# Nanobody substitutions against a Halobacteriales metal-binding protein

Target, a metal-binding protein from Halobacteriales: MTDRHELVEDLYHHLEATASLPVATRPSQYLGEAQAIVGDARGAPEPVVEKRVSQAALLLSHVDETGSEEADEHVERAREVVDEVLSEVR

Starting nanobody (VHH): EVQLVESGGGLVQPGGSLTLSCAASGSTISSYYMAWYRQAPGKKRELVAGIFVTRLIIYMDSVKGRFTISRDNAKNSVYLQMNSLRAEDTAVYYCAADDQEDPYTDYWGQGTLVTVSS

The predicted pose of the binder on its target:
Amino acid sequence: MTDRHELVEDLYHHLEATASLPVATRPSQYLGEAQAIVGDARGAPEPVVEKRVSQAALLLSHVDETGSEEADEHVERAREVVDEVLSEVR
Amino acid sequence: EVQLVESGGGLVQPGGSLTLSCAASGSTISSYYMAWYRQAPGKKRELVAGIFVTRLIIYMDSVKGRFTISRDNAKNSVYLQMNSLRAEDTAVYYCAADDQEDPYTDYWGQGTLVTVSS
């Protein structure tokens, strides 16, 4: 069972990785905001984590293609981690 | 401390339009993430649309293309233009203000009822 703190760290690092890649301007703005929002969730209590990760989920839903194949892979992984954080099954 | 008052709710037919307004007082909202939430009876409150301090905008999938959130910092207000309304949009709509530097504190209005019914 993956700890929620570990998931939030994974999410943050995937978003952080996109900051050094040649991402188009529009996707870069959404990804940068998502990185900042998830950064506020690191080490935070569960209600804050759920709130911030939910905001990040919607930010990611506005990102289609980034212009960088490597960044697209990080975005895909970030979406998967978001889904795992927000899952109530576990 | 921010106080939020929503207005503009009412009864509207399917396919109709409404504009919701959220007037803020006590503090300027220019430094806040502003959002509209809604809650239908027996359902969880859900985020409808948000506008970040950076002016980036997010929408839930079911309202994209139909709803438009906007912010007027000079009037200390946030708006939600709702077009092509459907029965499933019936809910109490809440304005919320969120200080990104203090994620433990949210400010909420008391809500405005939107009813979409033929």
């Amino acid at each position: 069972m993956t700890d929620r703190h570990e998931l939030v760290e994974d999410l943050y690092h995937h978003l952080e990785a996109t900051a050094s890649l040649p991402v188009a301007t529009r996707p870069s703005q959404y990804l940068g905001e998502a990185q900042a929002i998830v950064g506020d969730a690191r080490g935070a209590p569960e209600p804050v984590v759920e709130k911030r990760v939910s905001q990040a989920a919607l930010l990611l839903s506005h990102v289609d293609e980034t212009g960088s194949e490597e960044a697209d892979e990080h975005v895909e992984r970030a979406r998967e981690v978001v889904d795992e954080v927000l899952s109530e099954v576990r | 401390e921010v106080q939020l008052v929503e207005s503009g709710g009412g009864l509207v037919q399917p396919g109709g339009s409404l504009t919701l307004s959220c007037a803020a007082s006590g503090s300027t909202i220019s430094s806040y993430y502003m959002a509209w939430y809604r809650q239908a009876p027996g359902k969880k409150r859900e985020l409808v649309a948000g506008i970040f301090v950076t002016r980036l905008i997010i929408y839930m999938d079911s309202v994209k293309g139909r709803f438009t959130i906007s912010r007027d910092n000079a009037k200390n207000s946030v708006y939600l233009q709702m077009n092509s309304l459907r029965a499933e949009d019936t809910a109490v709509y809440y304005c919320a203000a969120d200080d990104q530097e203090d994620p433990y504190t949210d400010y909420w209005g008391q809500g405005t009822l939107v009813t979409v019914s033929s």

The site was mostly helical. It combined the target's hydrophobic I37, V48, L58 and L59 and the rings of Y30 and H62 with acidic E33 and D40 and basic K51 and R52. The binder's CDR2 lay against target Y30, E33, I37, L58, L59 and H62, while much of CDR3 faced target P45, V48, K51 and R52. Residues are numbered sequentially along each chain, without an antibody numbering scheme.

All structures and effects on binding described here were computed, so they are plausible estimates rather than measurements. Each variant carried one substitution and was compared with the working design, meaning the best sequence up to that point.

## CDR2 beside target Y30 and E33

L56G, in CDR2, scored below the starting design. The leucine had rested against target Q29, Y30 and E33, whereas the glycine could not be placed reliably. Glycine has no side chain to cover that surface and also loosens the backbone, so either effect may have contributed.

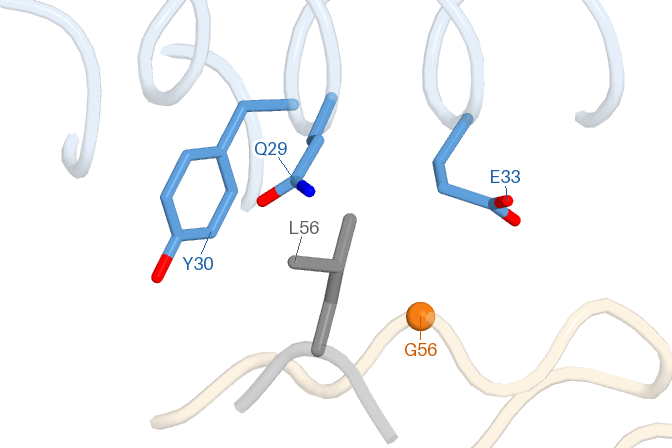
L56G beside target Q29, Y30 and E33, with the old side chain in gray, the new residue in orange and target residues in blue. Here and below, any dashes link polar atoms that lie close in one sampled model; the text goes by what most predictions agree on, which may be fewer bonds.

L56I, at the same position, scored above the starting design. Isoleucine touched target Q29, Y30 and E33 just as leucine had, while binder Q100 lost its packing against target I37. These contacts did not explain the gain, although isoleucine branches closer to the backbone and may have fitted the surface better. The L56I variant became the working design.

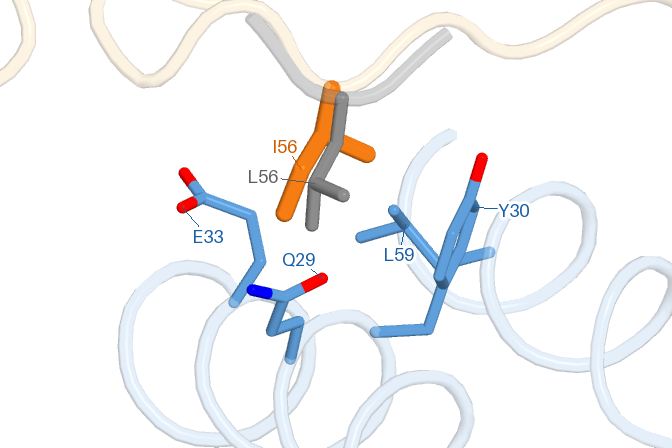
L56I with target Q29, Y30, E33 and L59.

T54R, also in CDR2, scored about level with the working design and was not kept. Threonine's hydrogen bond to target E33 gave way to a salt bridge with the same residue. Pairing opposite charges can look like an upgrade, but the cost of taking them out of water and restraining a long arginine may have cancelled the benefit.

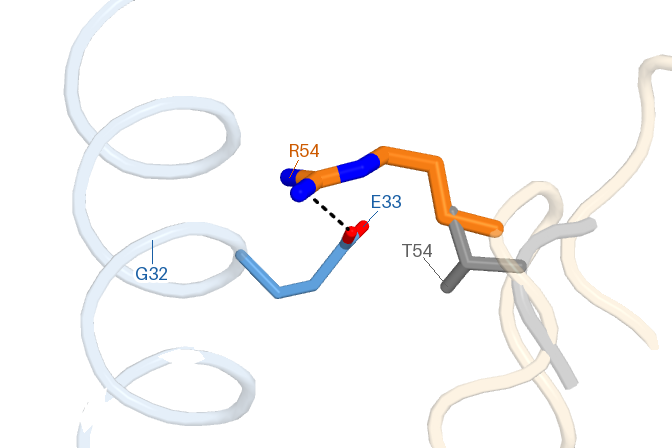
T54R near target G32 and E33.

## CDR3 near target D40

Q100K, in CDR3, was expected to make little difference. Glutamine had only grazed target D40, while lysine formed a salt bridge with it, and binder D98 picked up packing against target K51. An ion pair that competes with water often yields little net energy, which may have been the case here. The working design kept Q100.

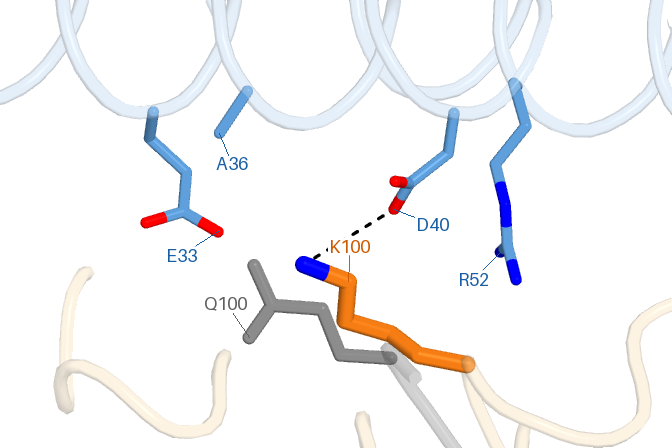
Q100K among target E33, A36, D40 and R52.

## CDR2 over target E33, I37 and L59

The CDR2 substitution F52I scored below the working design. Phenylalanine had spread its ring across target E33, I37 and L59, and the position of the isoleucine was uncertain. Both residues are hydrophobic, so the result suggested that the size or flat shape of the ring mattered too.

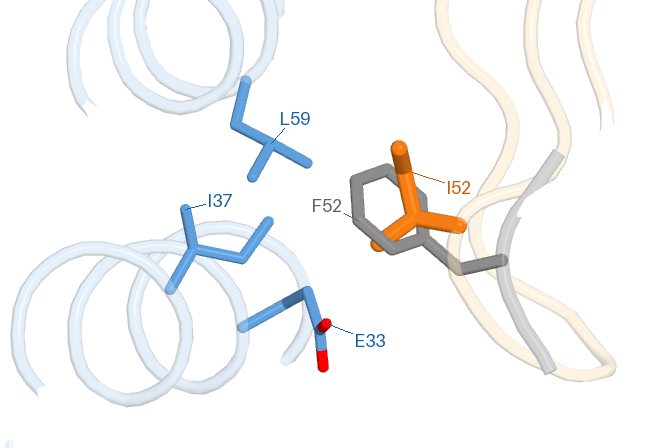
F52I facing target E33, I37 and L59.

T54D was expected to hurt. Where threonine had offered a hydrogen bond to target E33, aspartate placed a negative charge close to that acidic side chain. Repulsion was a likely cause, since aspartate is short and has little freedom to move its carboxylate away.

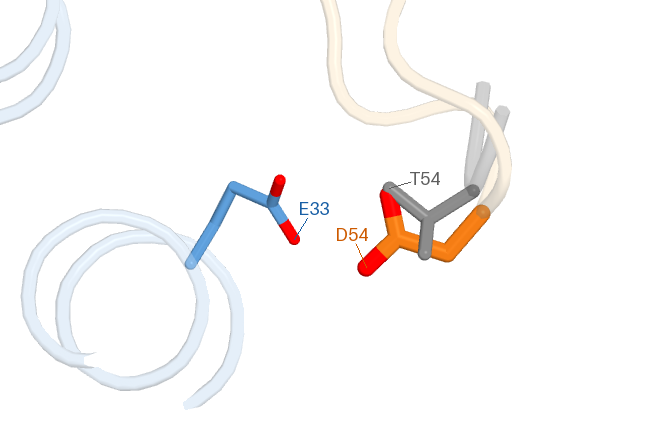
T54D next to target E33.

With F52K, the variant scored far below the working design. No dependable placement emerged for lysine where the ring had covered target E33, I37 and L59. Lysine could in principle pair with the glutamate, but a charged, flexible chain was probably a poor partner for the hydrophobic residues beside it.

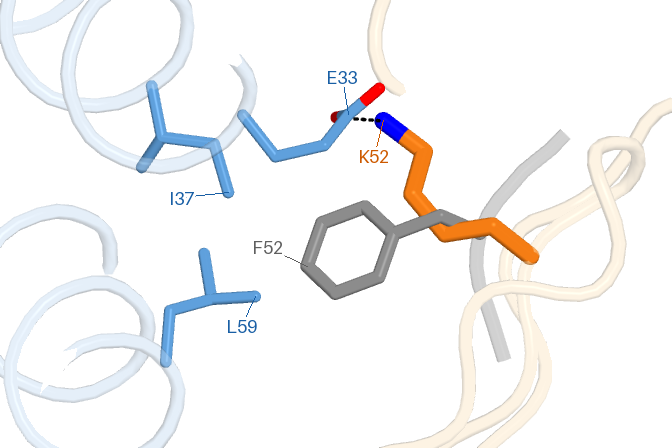
F52K with target E33, I37 and L59.

## CDR3 between target D40 and R52

Q100Y left the prediction essentially unchanged and was set aside. Tyrosine leaned against target R52, replacing glutamine's faint contact with target D40. An amide, a positive charge and an aromatic ring had all fared alike at binder position 100, which suggested that the interface depended little on this side chain.

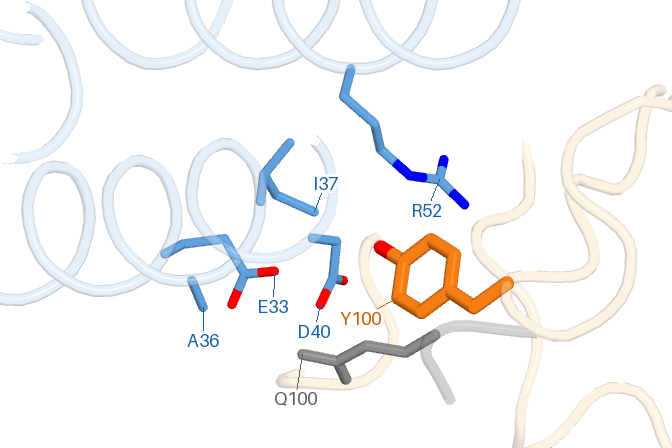
Q100Y among target E33, A36, I37, D40 and R52.

## CDR2 across target L58, L59 and E33

I58A, in CDR2, was expected to help. Isoleucine had touched target L58, L59 and H62, and alanine still reached the leucines. Elsewhere, binder Y59 gained a backbone hydrogen bond to target S61, binder K44 met target R90, and binder D98 packed against target K51. New contacts so widely spread suggested that the smaller side chain let the nanobody settle more closely. I58A was carried forward, giving L56I/I58A.

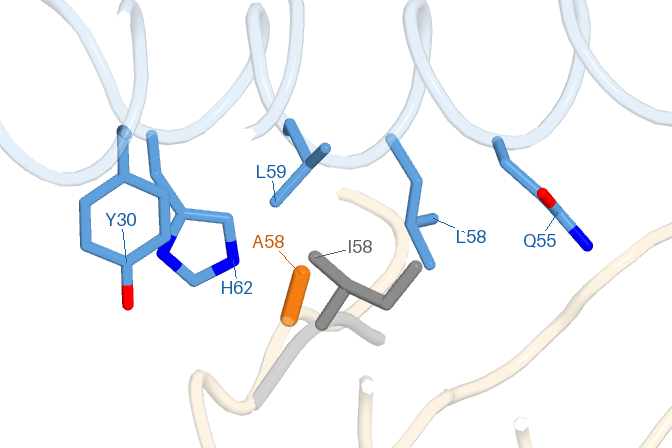
I58A beside target Y30, Q55, L58, L59 and H62.

T54E scored above that working design. Threonine had packed against target E33 and hydrogen-bonded to it, whereas glutamate made no lasting contact with the target. Binder Y33, in CDR1, gained a hydrogen bond to target E33, and binder Y59 lost its backbone bond to target S61.

Glutamate is longer than aspartate and may have turned its charge away, leaving target E33 available to the tyrosine. The two acids were tried in different working designs, however, so length may not have been the whole difference. The working design became T54E/L56I/I58A.

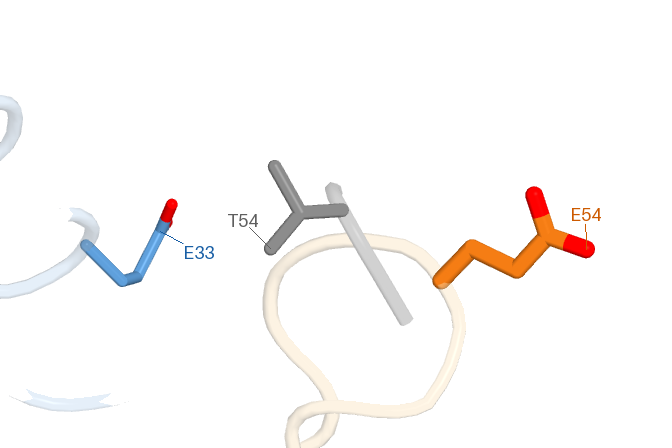
T54E and target E33.

F52I, tried again in this background, scored far below the working design. The phenylalanine now lay against target E33, I37, Q55, L58 and L59. Isoleucine reached only E33, I37 and L59 of that patch, and binder Y33 lost its packing against target R52. The penalty was larger than before, perhaps because the ring had come to cover more of the target.

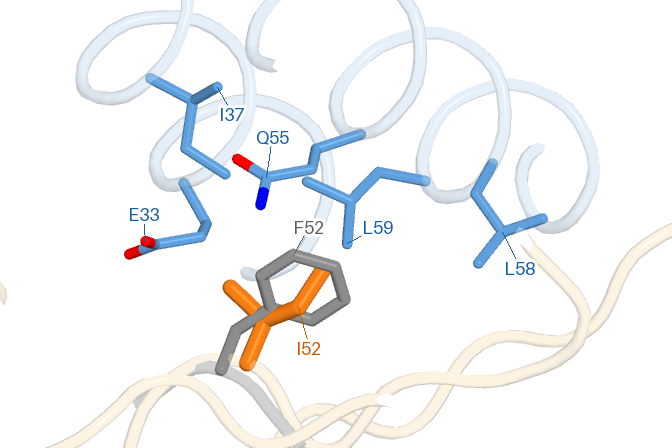
F52I with target E33, I37, Q55, L58 and L59.

## CDR3 beside target D40 and V48

P103V, in CDR3, was expected neither to help nor to hurt. Proline had touched target D40 and made a backbone hydrogen bond with target K51. Valine kept the first contact, lacked the hydrogen bond and added packing against target V48. The exchange appeared roughly even, and P103 stayed.

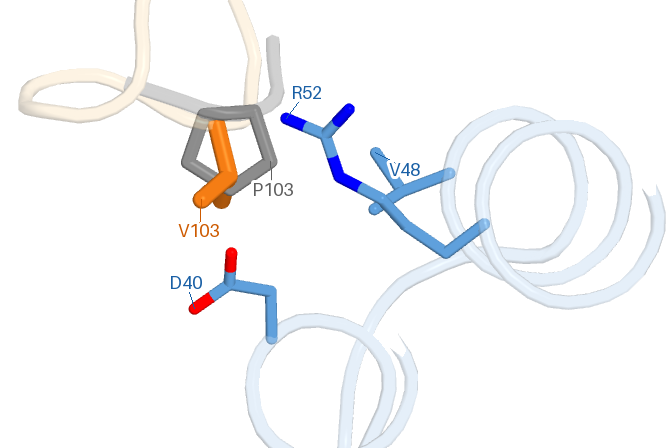
P103V near target D40, V48 and R52.

## Along CDR2

A58I, which restored the starting residue, scored far below the working design. Both side chains touched target L58, L59 and H62 in this comparison, but with isoleucine present, binder F52 no longer reached target L58. The extra bulk may have propped the surfaces apart. A substitution can thus keep all its own partners while costing a neighbor one of theirs.

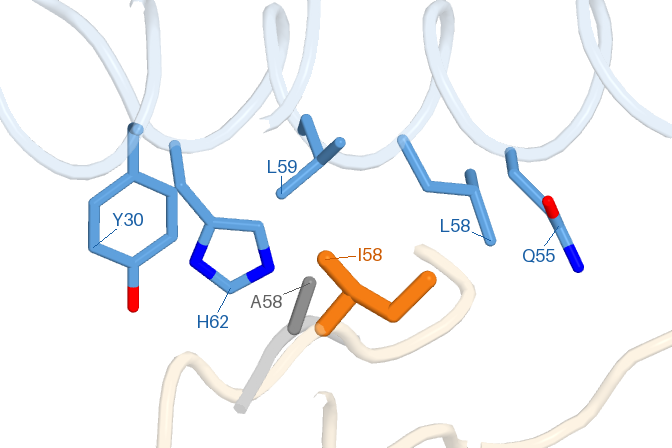
A58I beside target Y30, Q55, L58, L59 and H62.

R55G scored on a par with the working design and was not adopted. Neither arginine nor glycine held a steady contact with the target. Although this position lay within CDR2, its side chain apparently contributed little, since removing both its bulk and its charge had no clear effect.

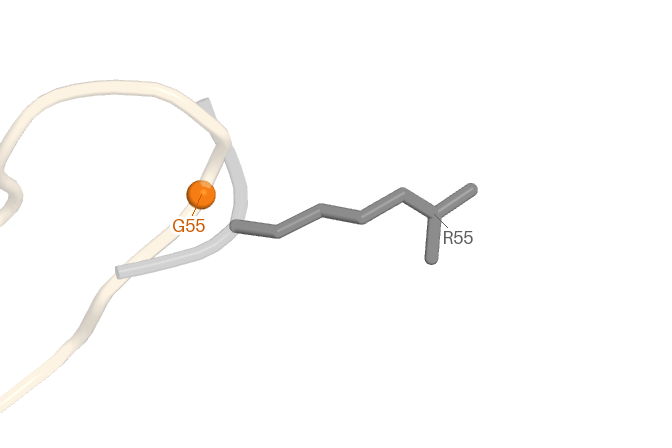
R55G, with no target residue near enough to be drawn.

## CDR3 at target P45 and V48

For Y104R, in CDR3, the predicted effect was neutral. Arginine rested on target P45, in a loop, and target V48, on a helix, as tyrosine had. The hydrocarbon stretch of an arginine can stand in for a ring against a small nonpolar patch, and it may have done so here. Y104 was retained.

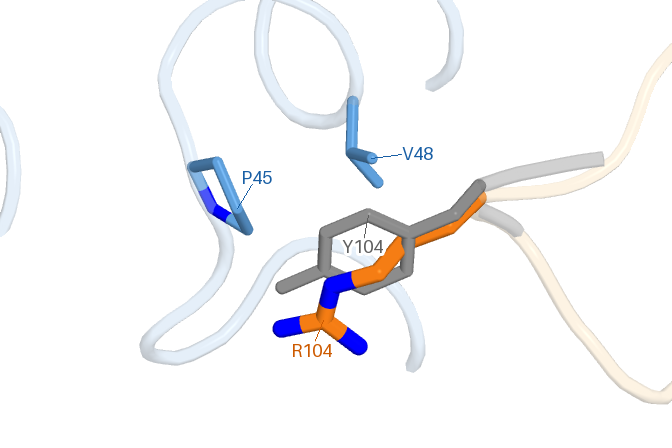
Y104R against target P45 and V48.

## CDR2 against the target helices

V53H, in CDR2, scored about the same as the working design, which kept its valine. Packing against target E33 was replaced by a backbone hydrogen bond to that residue. The two ways of meeting the glutamate seemed to be of similar value.

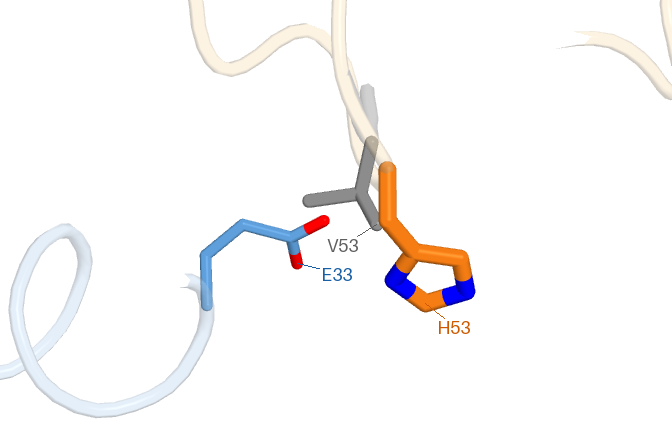
V53H next to target E33.

F52N was expected to hurt. Asparagine touched target E33 and hydrogen-bonded to it, but gave up the ring's contacts with target I37, Q55, L58 and L59. Binder Y33 also changed partners, gaining target Q55 while losing its hydrogen bond to target E33 and its packing against target I37 and R52. A new polar bond apparently could not repay the loss of broad hydrophobic cover.

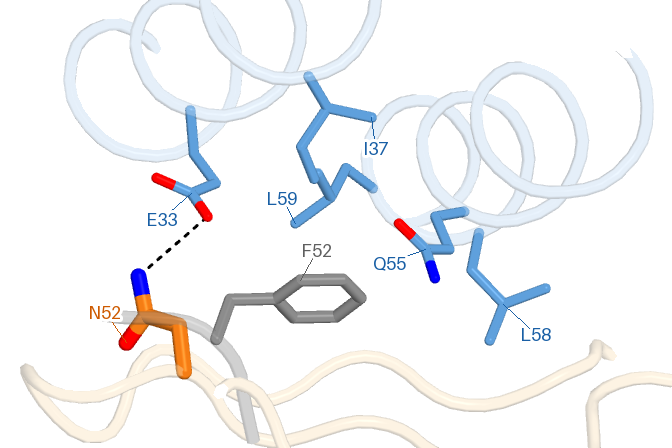
F52N among target E33, I37, Q55, L58 and L59.

The A58Y variant scored far below the working design. Tyrosine contacted target L58 and L59 but, unlike alanine, missed target H62, and binder F52 again lost target L58. Isoleucine had disturbed the same contact, which supported the idea that this position had little room for a large side chain, whether aliphatic or aromatic.

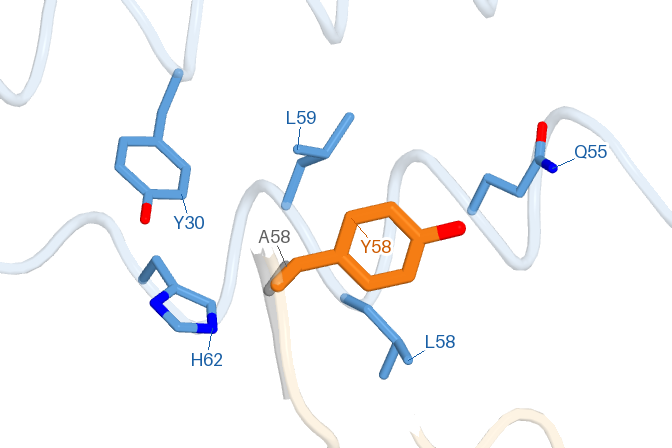
A58Y with target Y30, Q55, L58, L59 and H62.

I56Q was expected to hurt substantially. Glutamine kept isoleucine's contacts with target Q29 and E33 but not with target Y30. Binder E54 came up against target E33, binder Y33 lost its hydrogen bond to that residue, and binder F52 lost target L58. Hydrophobic packing on target Y30 may therefore have helped hold the surrounding residues in place.

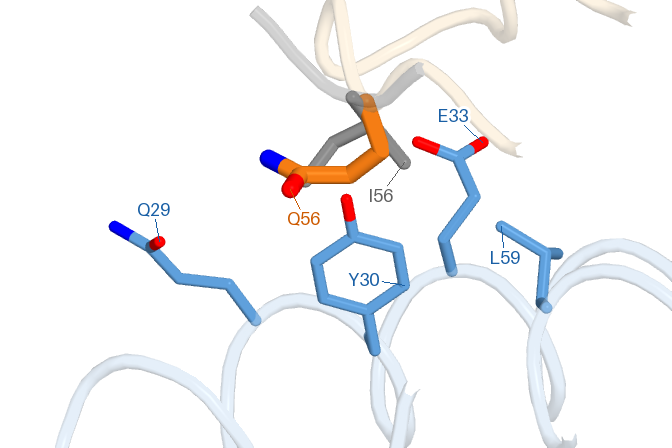
I56Q beside target Q29, Y30, E33 and L59.

## The whole interface

The best design overall was T54E/L56I/I58A, which scored far above the start and had a confidently predicted interface.

Its sequence: EVQLVESGGGLVQPGGSLTLSCAASGSTISSYYMAWYRQAPGKKRELVAGIFVERIIAYMDSVKGRFTISRDNAKNSVYLQMNSLRAEDTAVYYCAADDQEDPYTDYWGQGTLVTVSS

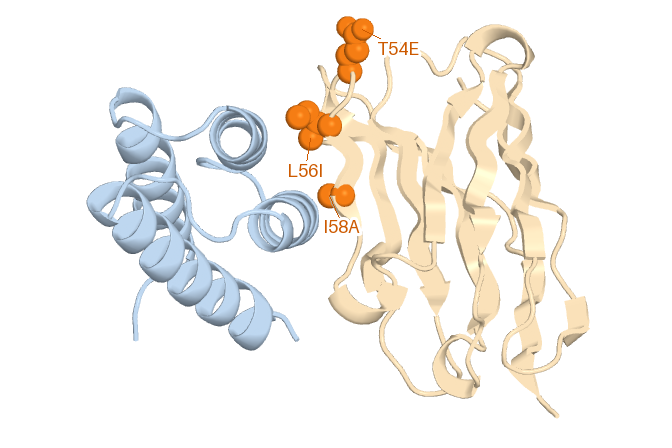
The final complex, with the target in pale blue, the binder in pale orange and the T54E/L56I/I58A side chains as orange spheres.

## What this target wants from a binder

The predictions favored a closely fitted CDR2. At binder position 52 they preferred phenylalanine, spread over the patch around target I37, L58 and L59, to isoleucine, lysine or asparagine. Position 56 did best with a branched hydrophobic residue against target Y30, isoleucine ahead of leucine. Position 58 favored the small alanine, probably because it let the ring of binder F52 reach target L58. At position 54, the preferred residue was a glutamate that stayed clear of target E33 while binder Y33 supplied the hydrogen bond.

Around this core, binder I57 and Y59 made backbone hydrogen bonds to target Y30 and H62, and binder D98 and D106 formed salt bridges with target K51. In the framework, L47 lay against target Q55 and L58, and K64 engaged target S61 and H62. These binder positions were never varied, so their importance remained untested. Binder positions 53, 55, 100, 103 and 104 tolerated the substitutions tried, and added salt bridges to target E33 or D40 brought no clear predicted gain.

The changes to avoid, according to the predictions, were removing the binder's ring at 52, placing aspartate at 54, putting glycine or glutamine at 56, and adding bulk at 58.